Reshaping a minibinder for a TetR family regulator

The starting design is a 70-residue minibinder whose three helices lie against a largely helical surface on a TetR family transcriptional regulator from Methanosarcina barkeri. All the structures here, and every gain, loss or tie, come from computation rather than measurement.

Target: MYLYFRSGRFNLEDYENMDEAAKEILKLNHDKFLLTCDAIKSGIDEGSIRSNVDPVEMTIFLNLIVKGLTELHPDFNKVLEKRGITQHQFFVDAADFIHHMLMNPDKWIKNENNCVNRKIE

Starting binder: MKKLKKIYKLLKKFLEIFKKDGDQLIINIYAMVKKFFEKKPKNLAIIILILFLDEIIKKYIKKEKKKKKK

The two are predicted to dock like this:
């Protein structure tokens, strides 16, 4: 809440005009750093996210990645297009990169039957 | 985890609304999380959505200002 009013992008008038669902999302955004840390901790507890990462450090890295995606320099977008990668595909690929950052290492190293069964050019 | 499920449901509802408006950033964000809606870890979809909250809110505010002009 406070950061939104301080940034000058959202003022008190904008807040008062929001419906109740939007106000609830704005409250969540106020705590989004802590909520992200909690989501990572929850995944570690479930065994779906690697346990050898610090949730705070990972949250910072993920925020840097997302900021880069939303503020991608147009020259880089041109480079990606020359490689046949649209911005849409780049976002999808970024999700895969983030997934691999959070996965248990055993799933990275596939020396199992899947490589034997798959025929690639 | 109950708190994260509530957040997920609310954010998914918001994305569905703004995806219909054809906003390219919202479409891209939706594509990022779509593959993880039913896949483990479900937390990945939630994490990605939370990371983009600022942009989702910005789109909502712009849409509400348009509605007031009509």
């Amino acid at each position: 809440m406070y950061l939104y009013f301080r940034s000058g992008r959202f003022n008190l008038e904008d807040y008062e005009n929001m419906d109740e669902a939007a106000k609830e999302i704005l409250k969540l955004n106020h705590d989004k750093f802590l909520l992200t840390c909690d989501a990572i901790k929850s995944g570690i507890d479930e065994g779906s996210i690697r346990s050898n990462v610090d949730p705070v450090e990972m949250t910072i890295f993920l925020n840097l990645i997302v900021k880069g995606l939303t503020e991608l320099h147009p020259d880089f977008n041109k480079v990606l297009e020359k490689r046949g990668i649209t911005q849409h595909q780049f976002f999808v690929d970024a999700a895969d990169f983030i997934h691999h950052m959070l996965m248990n290492p055993d799933k990275w190293i596939k020396n199992e039957n899947n490589c034997v069964n798959r025929k690639i050019e | 985890m109950k708190k994260l499920k509530k957040i997920y449901k609310l954010l998914k509802k918001f994305l569905e609304i703004f995806k219909k408006d054809g906003d390219q950033l919202i479409i891209n964000i939706y594509a990022m999380v779509k593959k993880f809606f039913e896949k483990k870890p479900k937390n990945l979809a939630i994490i990605i959505l939370i990371l983009f909250l600022d942009e989702i809110i910005k789109k909502y505010i712009k849409k509400e200002k348009k509605k007031k002009k009509k």

Binder helix 1 rests mainly on target E24, I25 and L28, and helix 2 follows target H88 through H99. Helix 3 reaches across target A22, N29, K32, A39 and V66. Each step mutates the best design so far, the incumbent, and is compared with it.

The first step, L10I in helix 1, leaves predicted binding about the same, so the starting design stays. Isoleucine touches target E24 and I25 just as leucine does, suggesting that either branching pattern fits.

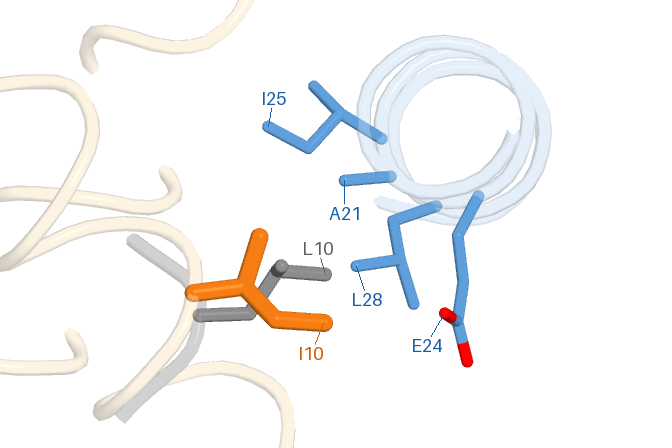
L10I beside target E24 and I25, with the old side chain gray, the new one orange and target residues blue, as in all the close-ups. Dashes in these pictures mark polar contacts in a single prediction; the text goes by what most predictions agree on, which may be fewer bonds.

L4V/L10I/I29V/L51F is predicted to bind worse. The shorter V4 no longer reaches target A39, I10 keeps only target I25, and V29 remains at the fringe of target F91. F51 adds target F33 and T36 to leucine's partners, L62, N63 and V66. Elsewhere, binder K35 loses its salt bridge to target D96. L10I is harmless alone, but the other mutations cannot be separated.

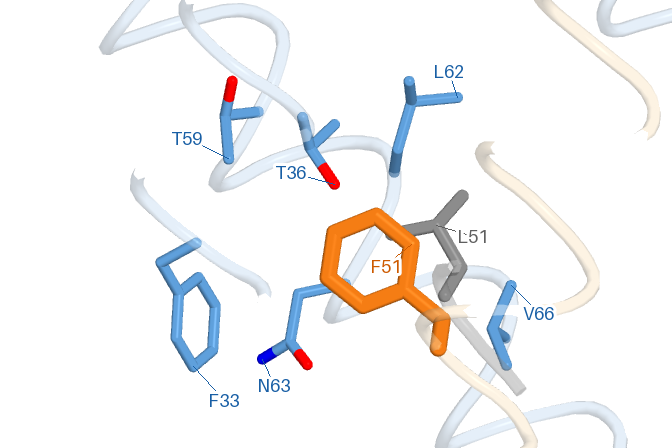
L51F among target F33, T36, L62, N63 and V66.

Next comes F36L in helix 2, which is expected to enhance affinity and becomes the incumbent. Phenylalanine touches target A95 and H99, while leucine keeps just A95. Binder L25 now reaches target T70 and binder M32 reaches target L69, although binder K35 gives up its salt bridge. The smaller side chain may let the helix settle more comfortably.

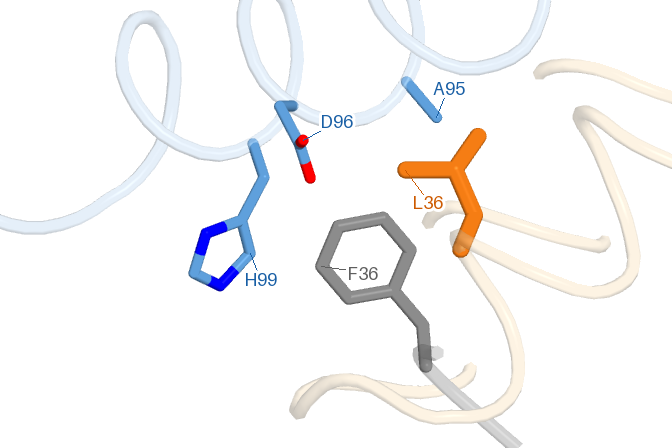
F36L near target A95, D96 and H99.

D54L/E55S in helix 3 is far inferior by the score. D54 hydrogen-bonds to target N29 and forms salt bridges with target K32 and K67. Leucine packs against target I25, L28, N29 and K32 but can make none of those polar bonds. S55 removes a negative charge near target E71, yet only grazes T70, and the binder shifts position. Losing the aspartate's network is a plausible cause, though it is not tested alone.

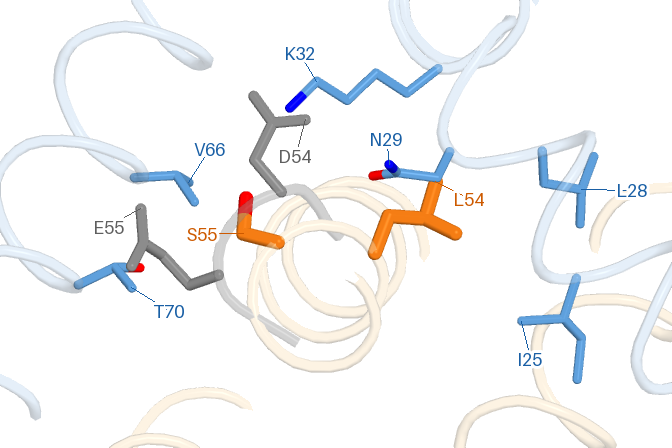
D54L/E55S near target N29, K32 and T70, with the old binder laid onto the new pose.

With I29F/A31M, the design is predicted to bind worse. I29 hardly reaches target F91, whereas phenylalanine contacts it along with V66, L69 and T70. M31 keeps alanine's partner, target H88. However, binder N28, M32 and F52 lose their contacts with target H88, A94 and F91, respectively, so the added bulk may displace neighbors that already fit.

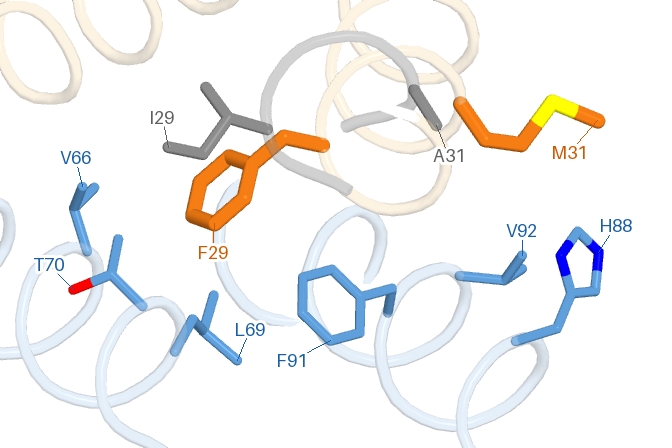
I29F/A31M beside target V66, L69, T70, H88 and F91.

I57L makes no appreciable difference to the score and is not kept. Leucine preserves this helix 3 position's packing against target I25, L26 and N29 and adds F10, while binder F14 loses target A21.

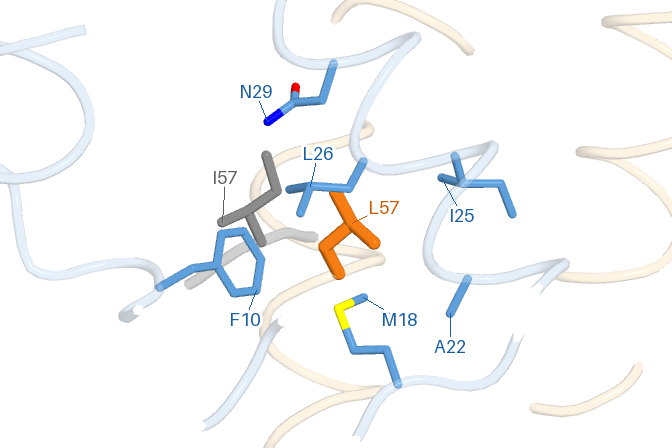
I57L among target F10, I25, L26 and N29.

K39Y/F52T/D54Y/E55L is expected to reduce affinity. Y39 trades a salt bridge with target D96 for a hydrogen bond, and the small T52 loses target F91. Y54 still hydrogen-bonds to target N29 but cannot pair charges with K32 or K67. L55 moves from target T70 to V66 and K67, and the pose shifts. Lost salt bridges and lost aromatic packing could both contribute.

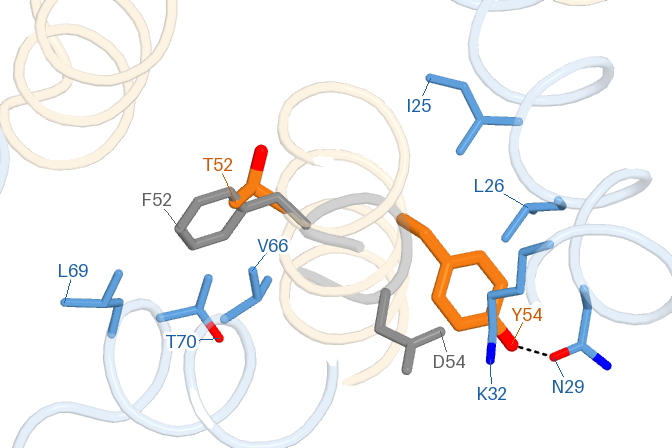
D54Y and F52T near target N29, K32, V66 and T70.

The charge reversal K40E is predicted to be neutral, leaving the incumbent in place. This loop residue hydrogen-bonds to target H99 through its backbone, which glutamate does just as well as lysine.

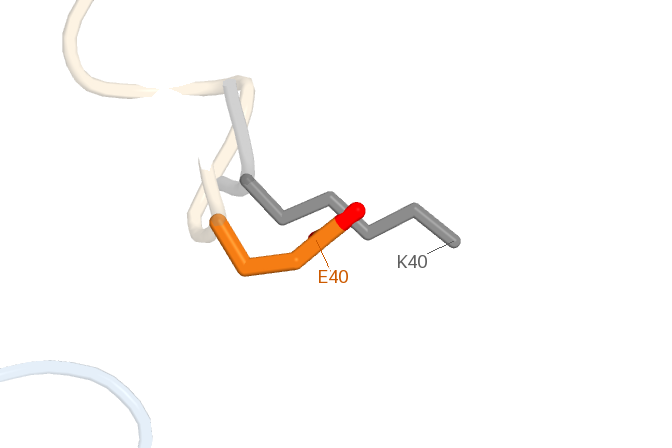
K40E, with no target residue close enough to be drawn.

L10D/L11P/K35E/K63E is predicted to bind far worse. Binder position 10 loses target A21 and E24, position 11 loses target I25, and the binder moves. Aspartate brings a like charge toward E24, and proline tends to disrupt helices, so helix 1 is a likely source of trouble. E35 retains target V92 and A95, though it puts an acid near D96. Position 63 has no lasting target contact either way.

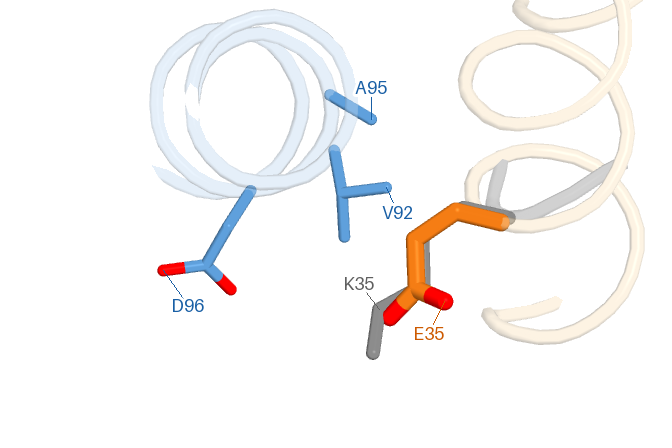
K35E beside target V92, A95 and D96.

N43I/Y60L is superior by the score and joins F36L in the incumbent. N43 only brushes target A39, S42 and G43, while isoleucine packs against A39 and I49. Farther along helix 3, L60 gives up tyrosine's contact with target M18 and hydrogen bond to D19, sitting against A22 and I25 instead. Both mutations put aliphatic side chains on nonpolar patches, which may explain their joint gain.

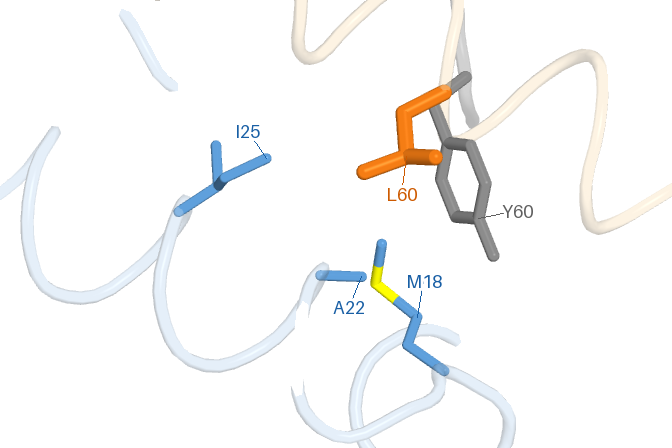
Y60L near target M18, A22 and I25, with the old binder laid onto the new pose.

L36F/L60Y restores two original aromatics and is expected to reduce affinity sharply. F36 regains target H99, and Y60 swaps target I25 for M18 without recovering its hydrogen bond to D19. Binder K35 takes over the salt bridge to target D96 from K39. The result supports the two leucines as a pair, without showing what each is worth.

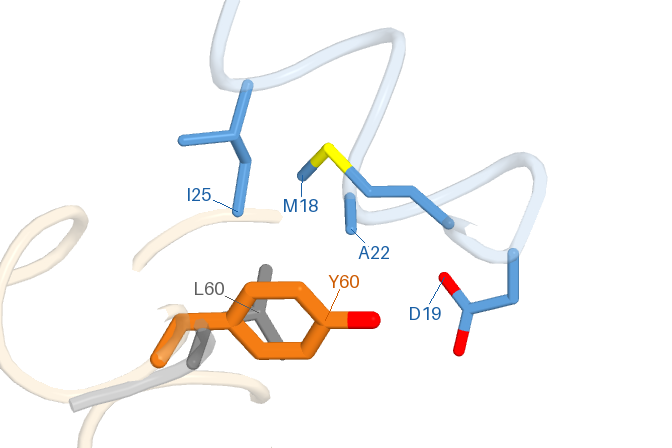
L60Y near target M18, D19, A22 and I25.

For A31G/L44F, the score is essentially level, and neither mutation is kept. Glycine largely lets go of target H88, while F44 adds target S48 and M103 to leucine's I49, H99 and L102. A gain at one site might offset a loss at the other, or both might matter little.

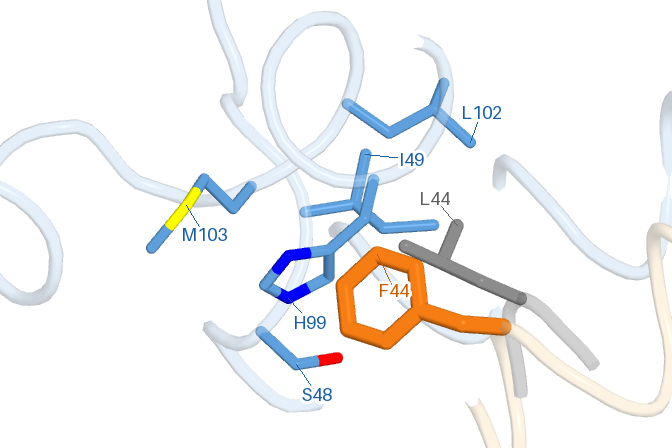
L44F among target S48, I49, H99, L102 and M103.

I57L, tried on the current incumbent, again leaves predicted affinity about unchanged and is set aside. This time leucine keeps target L26 and N29 but loses F10 and I25. The position seems to tolerate either isomer.

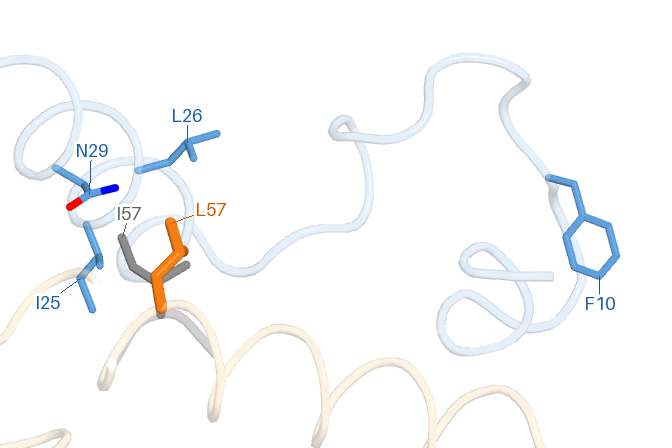
I57L beside target F10, I25, L26 and N29.

I61E is inferior by the score. Isoleucine near the end of helix 3 packs against target F10, whereas glutamate finds no stable partner. A charged side chain is probably a poor substitute for a hydrophobic one against that aromatic ring.

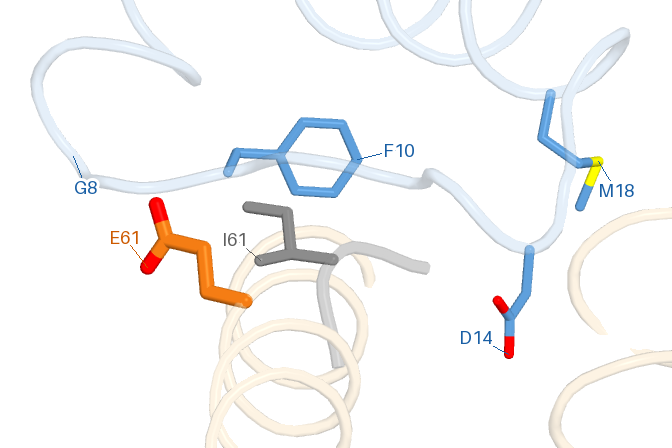
I61E near target F10 and D14.

With I43R, predicted binding holds steady and the incumbent stands. Arginine keeps target I49, adds S42 and G43, hydrogen-bonds to the backbone of A39 and forms a salt bridge with E46. These polar bonds may just repay the cost of taking a charged group partly out of water.

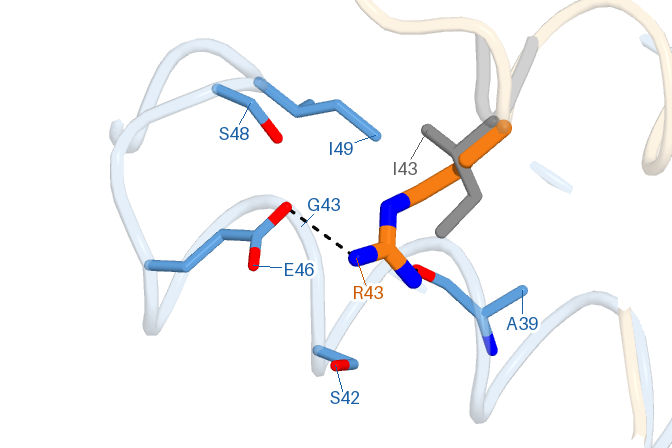
I43R among target A39, S42, G43, E46 and I49.

F14I/K39R/P41S/I57L is predicted to bind better and becomes the incumbent. I14 keeps target I25 but drops A21, and R39 preserves the salt bridge to target D96 and contact with H99. In the loop, S41 replaces proline's contact with target S48 with a hydrogen bond to H99. L57 holds target I25, L26 and N29 but loses F10. Since I57L is neutral alone, the gain probably involves the other mutations, though none is isolated.

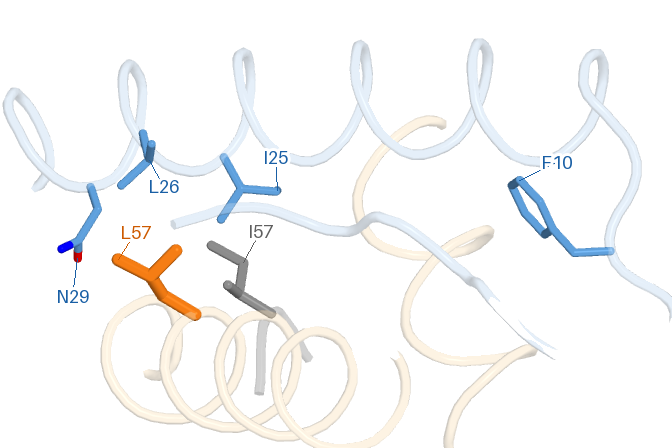
I57L near target F10, I25, L26 and N29.

The best design overall carries F14I/F36L/K39R/P41S/N43I/I57L/Y60L. It is predicted to bind far better than the start, and its interface is modelled with confidence.

Final binder: MKKLKKIYKLLKKILEIFKKDGDQLIINIYAMVKKLFERKSKILAIIILILFLDEILKKLIKKEKKKKKK

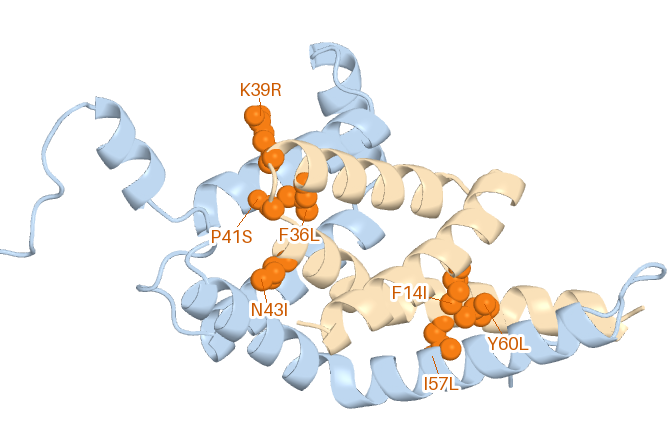
The final complex, with the target pale blue, the binder pale orange and side chains that differ from the start as orange spheres.

For this target, the predictions favor aliphatic side chains around its I25, supplied by binder positions 10, 14, 53, 57 and 60, with a hydrophobic residue retained at 61. Binder L25, M32 and L36 cover target F91 and A95, and leucine is preferred to phenylalanine at 36. Binder I47, I50 and L51 pack across target L35, A39, I40, L62 and V66, though only 51 is ever varied.

The favored polar contacts are an aspartate at binder 54 for target N29 and K32, a basic residue at 39 for target D96, and possibly a serine at 41 for target H99. Position 43 accepts isoleucine or arginine, and 40 takes either charge. The predictions disfavor glutamate at 61 and, in the combinations tried, replacing D54, putting acid and proline into helix 1, adding bulk at 29 and 31, or restoring the aromatics at 36 and 60.